Side-chain variants of an antibody Fv against a DUF4174 domain-containing protein

The starting design was an antibody Fv, modelled with both its heavy chain (HC) and light chain (LC) resting against a DUF4174 domain-containing protein from Flavobacteriia. Every structure and binding effect described here was computed rather than measured.

Target sequence: MRLLFFIVLVCNQVLFGQTMENHLWKNRVLLIFTEDKNSADYQQQISLLEKENNELKDRKLVVYSFTKTDFLFNFESTWRNSSELFTKFNPKKANFKIWLIGLDGGIKLAQTTNLSTEKLFAIIDGMPMRKREMSTKNN

Starting design: VH: QVQLVQSGAEVKKPGASVKVSCKAFGYSFIAYSIHWVRQAPGQGLEWVGWILPNSGETNYAQKFQGRVTMTRDTSISTAYMELSRLRSDDTAVYYCARRVEGPDKLGIWGQGTMVTVSS VL: DIQMTQSPSSVSASVGDRVTIACRASESVYKFLNWYQQRPGKAPQLLIYAASRLMSGVPSRFSGSGSGTDFTLTINSLQPEDFATYYCQQTFGISVTFGGGTKLEIK

The two are predicted to dock like this:
């Protein structure tokens, strides 16, 4: 029991780091940092994104939400323990911060206010790799 | 056709400031970050920072905090790096560079701007 | 800022040799590690990204390996065009750091 628990805990921390690596050339990543899961800014942001879930999937976009202690993948109900990315992506300790990461792992957008899905999709749809994706689907 | 073209060489005295420009051609300027990297004569590459042209958000290497300011003018697709309180060890070639996207694109670098700081 | 240490700072080798260059990060960068080649008077060129993935058009004699803090660039069977300076670069998080470089010279 204790050995199995230790292995699961270590694997979760390593898998989270490897999960971020595994998104390269597979997914665009939206990182959301909040001090408080129940804040108005965070809840509003998640509501905007969840209403457009099919459009997020079409753009290969995955969403990660972080506090100082835990994270959530997409719109799942269960938060998992990890703080390793919070300090790397929120060094200025903003109450609410968004990053958009492209397929190449490059930063495409950063802001401290809510991101509308209209703005999000406009930025993604202007990327060369996104234009190829849309062209390939129509062919 | 995608190209970054930088301003010309500068000679400055210690204590002065320099502002280097980087004009982008052939792509959507606001879609990609611009990095600044310097290289002193005979030395290695040193990252100075980046700017996101659509928002103006910046991030600087700790060494340059308080001395560097990166800006952009989206109407002319141009990024700028200003370095203040120049010292002789700031003598370097300053490059702007755009991140590569996709396996069929290499890194895109400007031609470099030589900045010489001497008495 | 994450520090990147390259070794050796220079190496002399002959055409046909196998050369290994090491890069160490002061903290884990996972696989967010790139390798660049720079020829004299030229801007750097990206060779390897994500620790081990070759850019299109890069010869298979180049390979990268490692994760976390320890990384290696290997060049098998050196060619005349491979004599250049090589830099590792970490891109984990929002900051970027280059290694000090390894100059590969003809013996």
């Amino acid at each position: 029991m204790r050995l199995l628990f230790f292995i699961v805990l270590v694997c979760n921390q390593v898998l989270f780091g490897q999960t971020m690596e595994n998104h390269l050339w597979k997914n665009r990543v939206l990182l959301i940092f909040t001090e408080d899961k129940n804040s108005a800014d965070y809840q509003q942001q998640i509501s905007l994104l969840e209403k457009e879930n099919n459009e997020l999937k079409d753009r290969k976009l995955v969403v990660y939400s972080f506090t100082k202690t835990d994270f959530l993948f997409n719109f799942e109900s269960t938060w998992r323990n990890s703080s390793e990315l919070f300090t790397k992506f929120n060094p200025k300790k903003a109450n609410f911060k968004i990053w958009l990461i492209g397929l190449d792992g490059g930063i495409k957008l950063a802001q401290t206010t809510n991101l509308s899905t209209e703005k999000l999709f406009a930025i993604i749809d202007g990327m060369p790799m996104r234009k190829r994706e849309m062209s390939t689907k129509n062919n | 056709q995608v190209q970054l073209v930088q301003s010309g060489a500068e000679v400055k005295k210690p204590g002065a400031s320099v502002k280097v420009s980087c004009k982008a051609f052939g792509y959507s300027f606001i879609a990609y970050s611009i990095h600044w990297v310097r290289q002193a004569p005979g030395q290695g590459l040193e990252w100075v920072g980046w700017i996101l042209p659509n928002s103006g958000e910046t991030n600087y290497a700790q060494k340059f905090q308080g001395r560097v300011t990166m800006t952009r003018d989206t109407s002319i697709s141009t990024a700028y790096m200003e370095l203040s309180r120049l010292r002789s060890d700031d003598t370097a070639v300053y490059y702007c560079a755009r991140r590569v996207e996709g396996p069929d694109k290499l890194g895109i670098w400007g031609q470099g701007t030589m900045v010489t700081v001497s008495s | 800022d994450i520090q990147m240490t390259q070794s050796p700072s220079s190496v002399s080798a002959s055409v046909g040799d196998r050369v290994t260059i090491a890069c160490r990060a002061s903290e884990s960068v996972y696989k967010f590690l790139n390798w660049y080649q720079q020829r004299p008077g030229k801007a750097p060129q990206l060779l390897i990204y994500a620790a081990s993935r070759l850019m299109s058009g890069v010869p298979s004699r180049f390979s990268g390996s490692g994760s976390g803090t320890d990384f290696t660039l290997t060049i098998n069977s050196l060619q005349p065009e491979d004599f250049a300076t090589y830099y590792c670069q970490q891109t984990f998080g929002i900051s970027v750091t280059f290694g000090g470089g390894t100059k590969l010279e003809i013996k």

With residues numbered sequentially along each chain, HC Trp50, HC Leu52 and LC Ile94 covered a hydrophobic patch around target Ile107. HC Glu57, HC Asp104 and LC Glu27 formed salt bridges with target Lys97, Arg132 and Lys88, respectively. CDR-L1 lay along the target helix bearing Glu21, and CDR-H3 reached target Gly106 and Met129. Each candidate was compared with the template, the best design up to that point.

The first candidate carried HC G102D, at a CDR-H3 glycine that only grazed target Trp25 and Met129. With this mutation, predicted binding rose sharply, and the candidate became the template. The aspartate formed a salt bridge with target Arg132, a charge pairing that probably drove the gain. Elsewhere, HC Arg99 gained a hydrogen bond to the backbone of target Asp104, while HC Asn54 lost one to that of target Lys108.

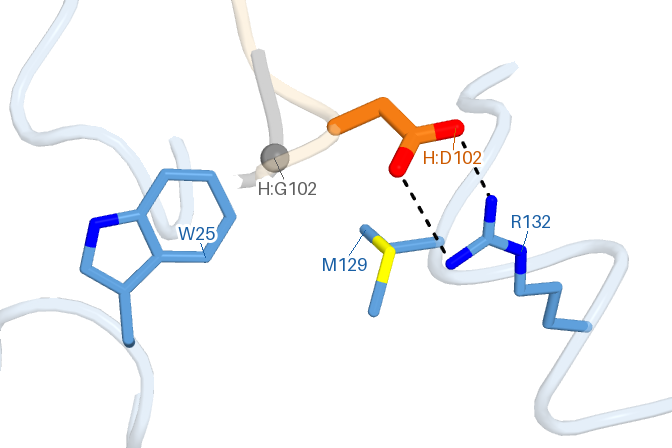
HC G102D with the old side chain in gray, the new one in orange, and target Trp25, Met129 and Arg132 in blue. Throughout, dashed lines are the polar contacts of just the one model drawn; the text follows the consensus of the predictions, so the two can differ.

HC Y32A removed a CDR-H1 ring that lay against target Pro128. The predicted effect on affinity was beneficial, and the mutation was carried forward. The alanine made no lasting contact, but HC Ala31 now met target Gly126 and Met127, and the backbone of HC Arg99 hydrogen-bonded to target Lys108. Removing the ring may have let its neighbors settle closer.

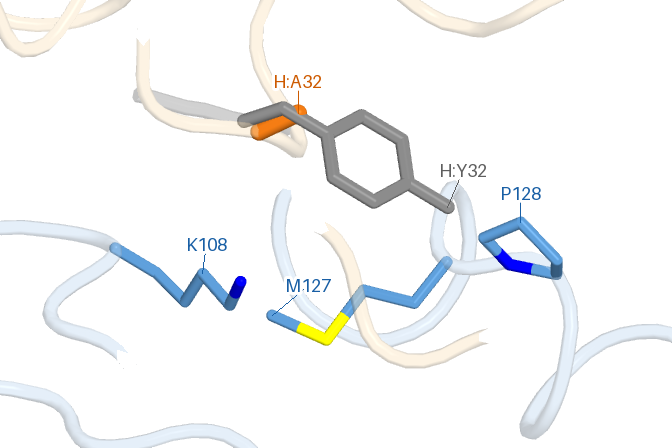
HC Y32A with target Lys108, Met127 and Pro128.

HC E101W replaced a CDR-H3 glutamate that formed a salt bridge with target Arg28, hydrogen-bonded to the backbones of target Leu103 and Met129, and touched target Trp25, Asp104 and Met127. The variant showed greatly reduced predicted binding and was set aside. Tryptophan rested against target Asp104 and Met129 but made none of those polar bonds, suggesting that a bulky, neutral ring could not stand in for the carboxylate.

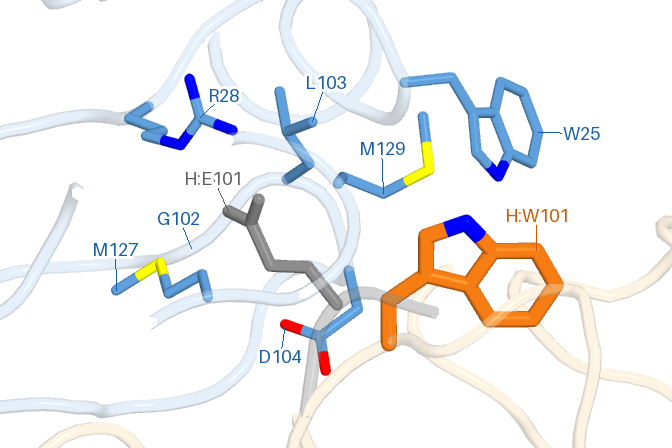
HC E101W with target Trp25, Arg28, Leu103, Asp104 and Met129.

HC A31K put a long, charged side chain where a CDR-H1 alanine met target Gly126 and Met127. Computed affinity declined steeply from that of the template, which was retained. The lysine reached target Ile123 and hydrogen-bonded to the backbone of target Ala122, but HC Ser28, Leu52 and Asn54 lost contacts. Accommodating it probably disturbed the fit of both CDR-H1 and CDR-H2.

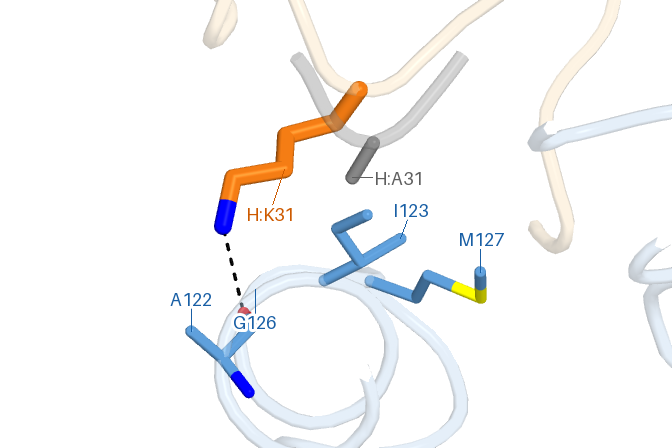
HC A31K with target Ala122, Ile123, Gly126 and Met127.

HC D102K reversed the charge of the aspartate that paired with target Arg132 and touched target Pro128. When it was applied, predicted binding went down, so the aspartate stayed. Lysine kept the proline contact but lost the salt bridge, and HC Ala31 came away from target Gly126 and Met127. Like the comparison with glycine, this suggested a preference for negative charge near the arginine.

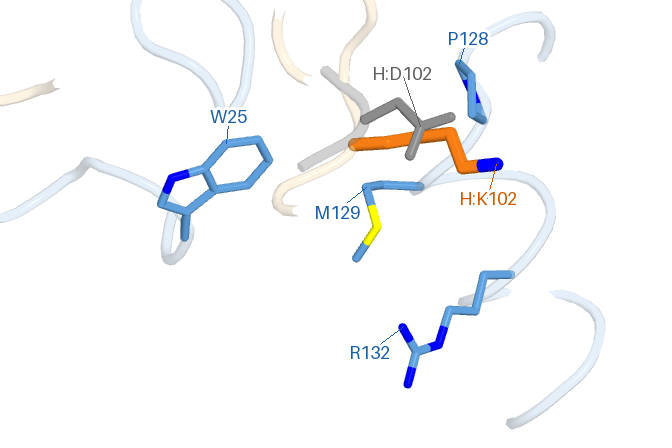
HC D102K with target Trp25, Pro128, Met129 and Arg132.

LC R53Y changed a CDR-L2 arginine that brushed target Leu24 and Trp25. No appreciable effect on affinity was predicted, and the template stood. The tyrosine found no stable contact, although HC Leu106 now touched target Asp104. The arginine had apparently contributed little.

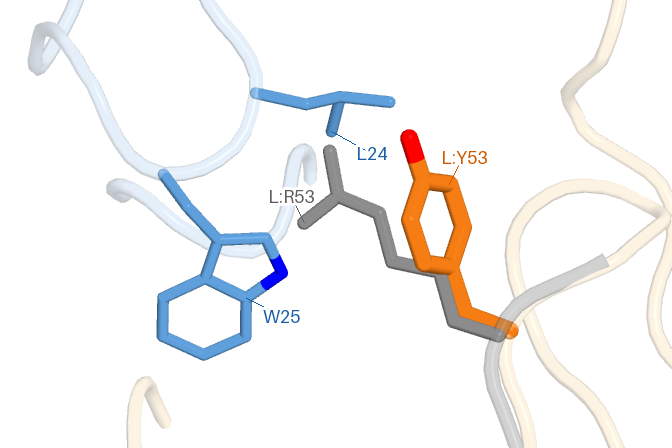
LC R53Y with target Leu24 and Trp25.

HC S28Q lengthened a CDR-H1 serine that sat against target Gly126. The variant showed essentially unchanged binding in the model and was not kept. Glutamine met the same glycine, and its extra reach found no new partner.

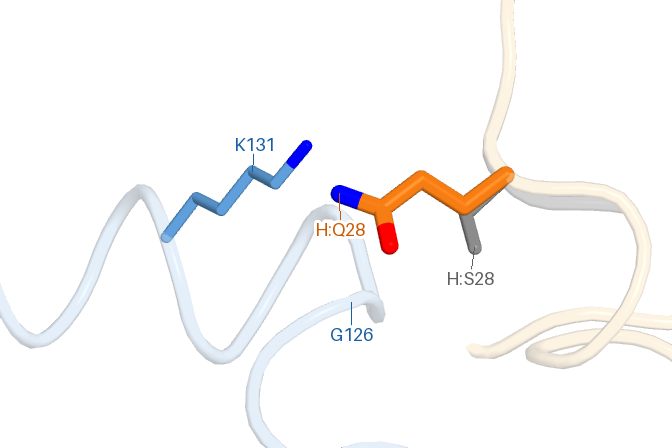
HC S28Q with target Gly126 and Lys131.

HC P103A replaced a CDR-H3 proline in contact with target Trp25 and Met129. Predicted affinity did not depart appreciably from the template's, and the proline remained. Alanine held on to the tryptophan but not the methionine, so neither that contact nor the rigid ring seemed essential.

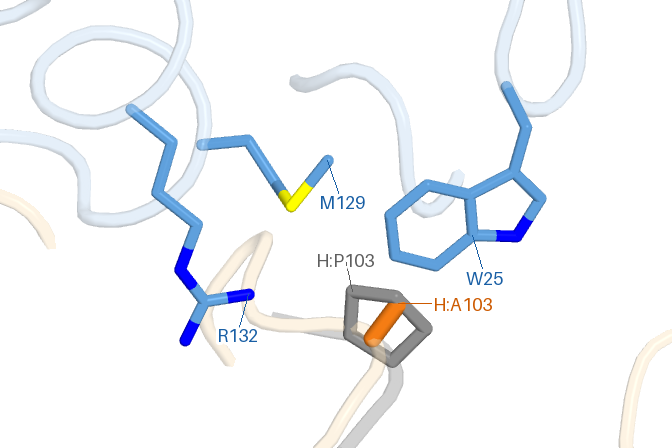
HC P103A with target Trp25, Met129 and Arg132.

HC G107W placed a large ring at a CDR-H3 glycine that had no persistent contact with the target. With this mutation, predicted binding went up, and the candidate became the template. The tryptophan made no steady contact either. Elsewhere, HC Tyr27 met target Pro128, HC Asn54 hydrogen-bonded to target Lys119, and HC Glu101 came near the like charge of target Asp104. An indirect effect on loop conformation was possible, but the contacts did not settle the cause.

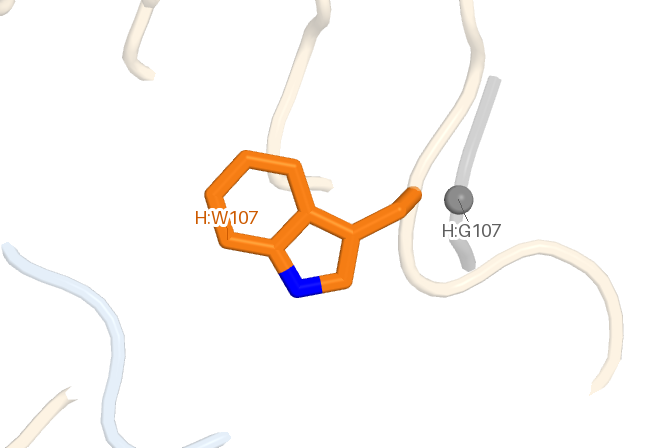
HC G107W, with no target residue close enough to be drawn.

HC E101I put a branched hydrocarbon in place of the glutamate, which still bonded to target Arg28 and the backbones of target Leu103 and Met129. The predicted effect on affinity was strongly detrimental, and the mutation was dropped. Isoleucine packed broadly, against target Trp25, Leu103 and Met127 among others, and kept the main-chain bond to target Met129. It lost the salt bridge and the hydrogen bond to target Leu103, as tryptophan had, which pointed to the carboxylate as the feature that mattered.

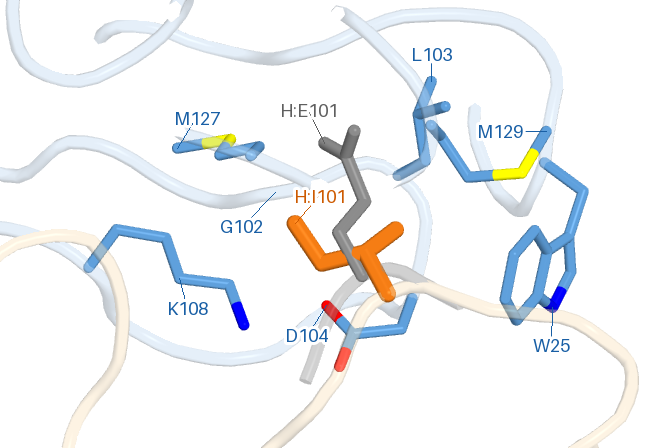
HC E101I with target Trp25, Leu103, Asp104, Lys108, Met127 and Met129.

LC Y49W enlarged a framework aromatic residue that leaned on target Trp25. The variant showed about the same predicted binding and was not adopted. The new ring met the same partner, so either aromatic appeared adequate.

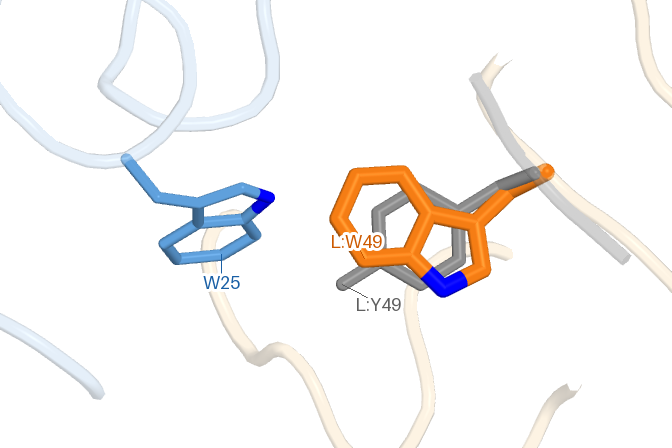
LC Y49W with target Trp25.

HC S28K introduced a positive charge at the serine beside target Gly126. Computed affinity stayed level with that of the template, which was retained. Lysine kept the glycine contact, and HC Trp50 regained one with target Ile107. With serine, glutamine and lysine faring alike, the position seemed tolerant of both length and positive charge.

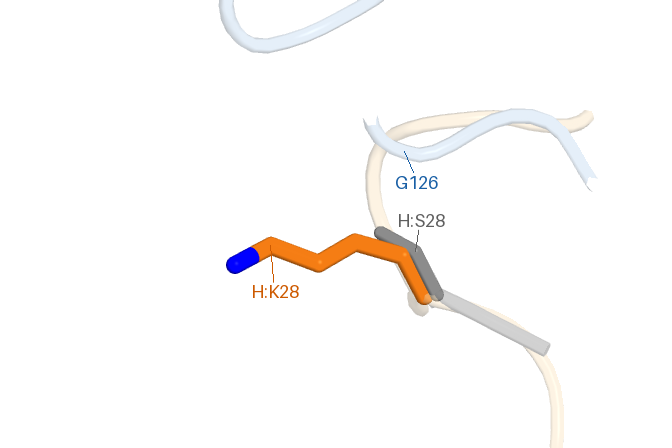
HC S28K with target Gly126.

HC R99Q neutralized a CDR-H3 arginine that engaged target Asp104 through a salt bridge and a hydrogen bond to its backbone, and also contacted target Gly106 and Lys108. When it was applied, predicted binding stayed roughly flat, and the arginine was kept. Glutamine preserved the glycine contact and the main-chain bond to the lysine but lost the bonds to the aspartate. Meanwhile, HC Trp50 met target Ile107 and HC Glu101 met target Asp104. These contacts may have compensated, or the salt bridge may have barely repaid the cost of shedding water.

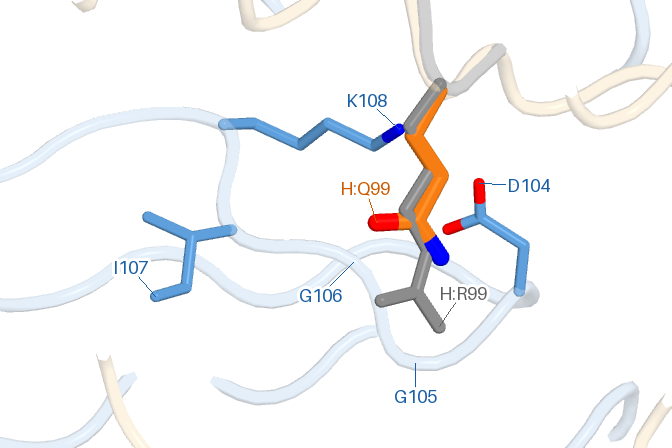
HC R99Q with target Asp104, Gly106, Ile107 and Lys108.

LC R53K shortened the arginine that skimmed target Leu24 and Trp25 while preserving its charge. The calculation indicated no real effect on affinity, and the template stood. Like tyrosine, lysine made no lasting contact, consistent with a position at the margin of the interface.

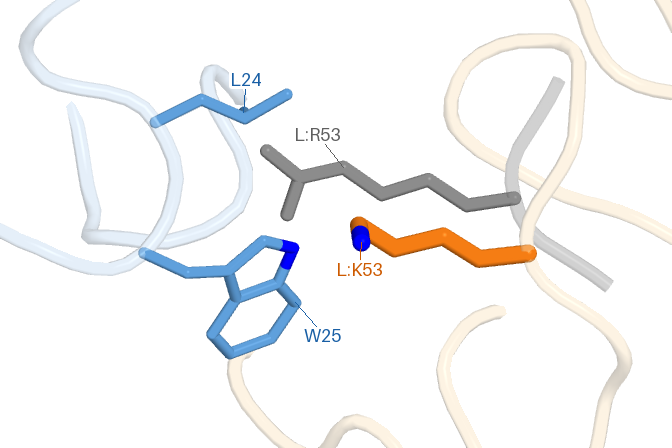
LC R53K with target Leu24 and Trp25.

LC A50F added a ring to a CDR-L2 alanine that scarcely reached target Leu24. The variant showed much the same predicted binding and was not carried forward. Phenylalanine lay against target Glu21 and Leu24, but LC Phe32 lost its contact with that leucine, and HC Glu101 shifted its packing from target Arg28 to target Asp104. One ring may simply have taken over from another.

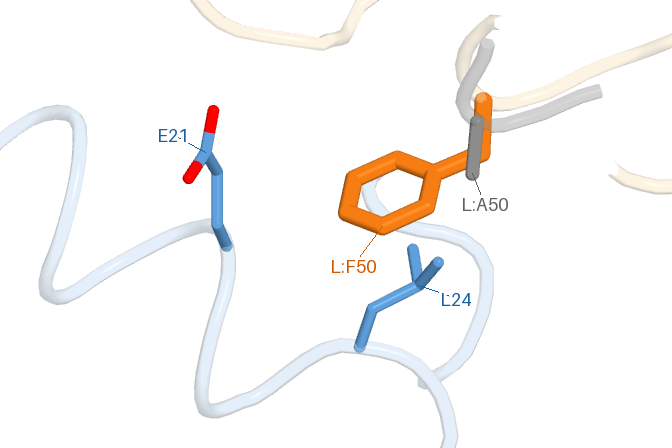
LC A50F with target Glu21 and Leu24.

The best design of the series combined HC G102D, HC Y32A and HC G107W with an unchanged LC. It ranked far above the start in predicted binding, and its interface was modelled with confidence.

Final design: VH: QVQLVQSGAEVKKPGASVKVSCKAFGYSFIAASIHWVRQAPGQGLEWVGWILPNSGETNYAQKFQGRVTMTRDTSISTAYMELSRLRSDDTAVYYCARRVEDPDKLWIWGQGTMVTVSS VL: DIQMTQSPSSVSASVGDRVTIACRASESVYKFLNWYQQRPGKAPQLLIYAASRLMSGVPSRFSGSGSGTDFTLTINSLQPEDFATYYCQQTFGISVTFGGGTKLEIK

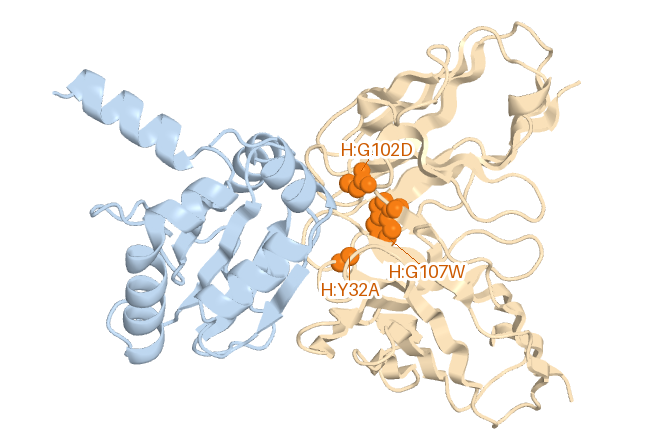
The final complex, with the target in pale blue, the binder in pale orange, and the side chains that differ from the start as orange spheres.

For this target, the predictions most clearly favored glutamate at HC 101, facing target Arg28 and the backbone of target Leu103. They also favored aspartate at HC 102, although its salt bridge with target Arg132 did not persist in the final model. Alanine was preferred to the larger residues compared at HC 31 and 32, near target Gly126 to Pro128, and tryptophan to glycine at HC 107. HC Trp50 and Leu52 and LC Tyr30, Phe32, Phe92 and Ile94 supplied aromatic and aliphatic packing, while HC Glu57 and LC Glu27 paired with target lysines, though none of these was varied. HC 28, 99 and 103 and LC 49, 50 and 53 tolerated the mutations tried without benefit. The predictions argued against lysine at HC 31 or 102, and against trading the carboxylate at HC 101 for hydrophobic bulk.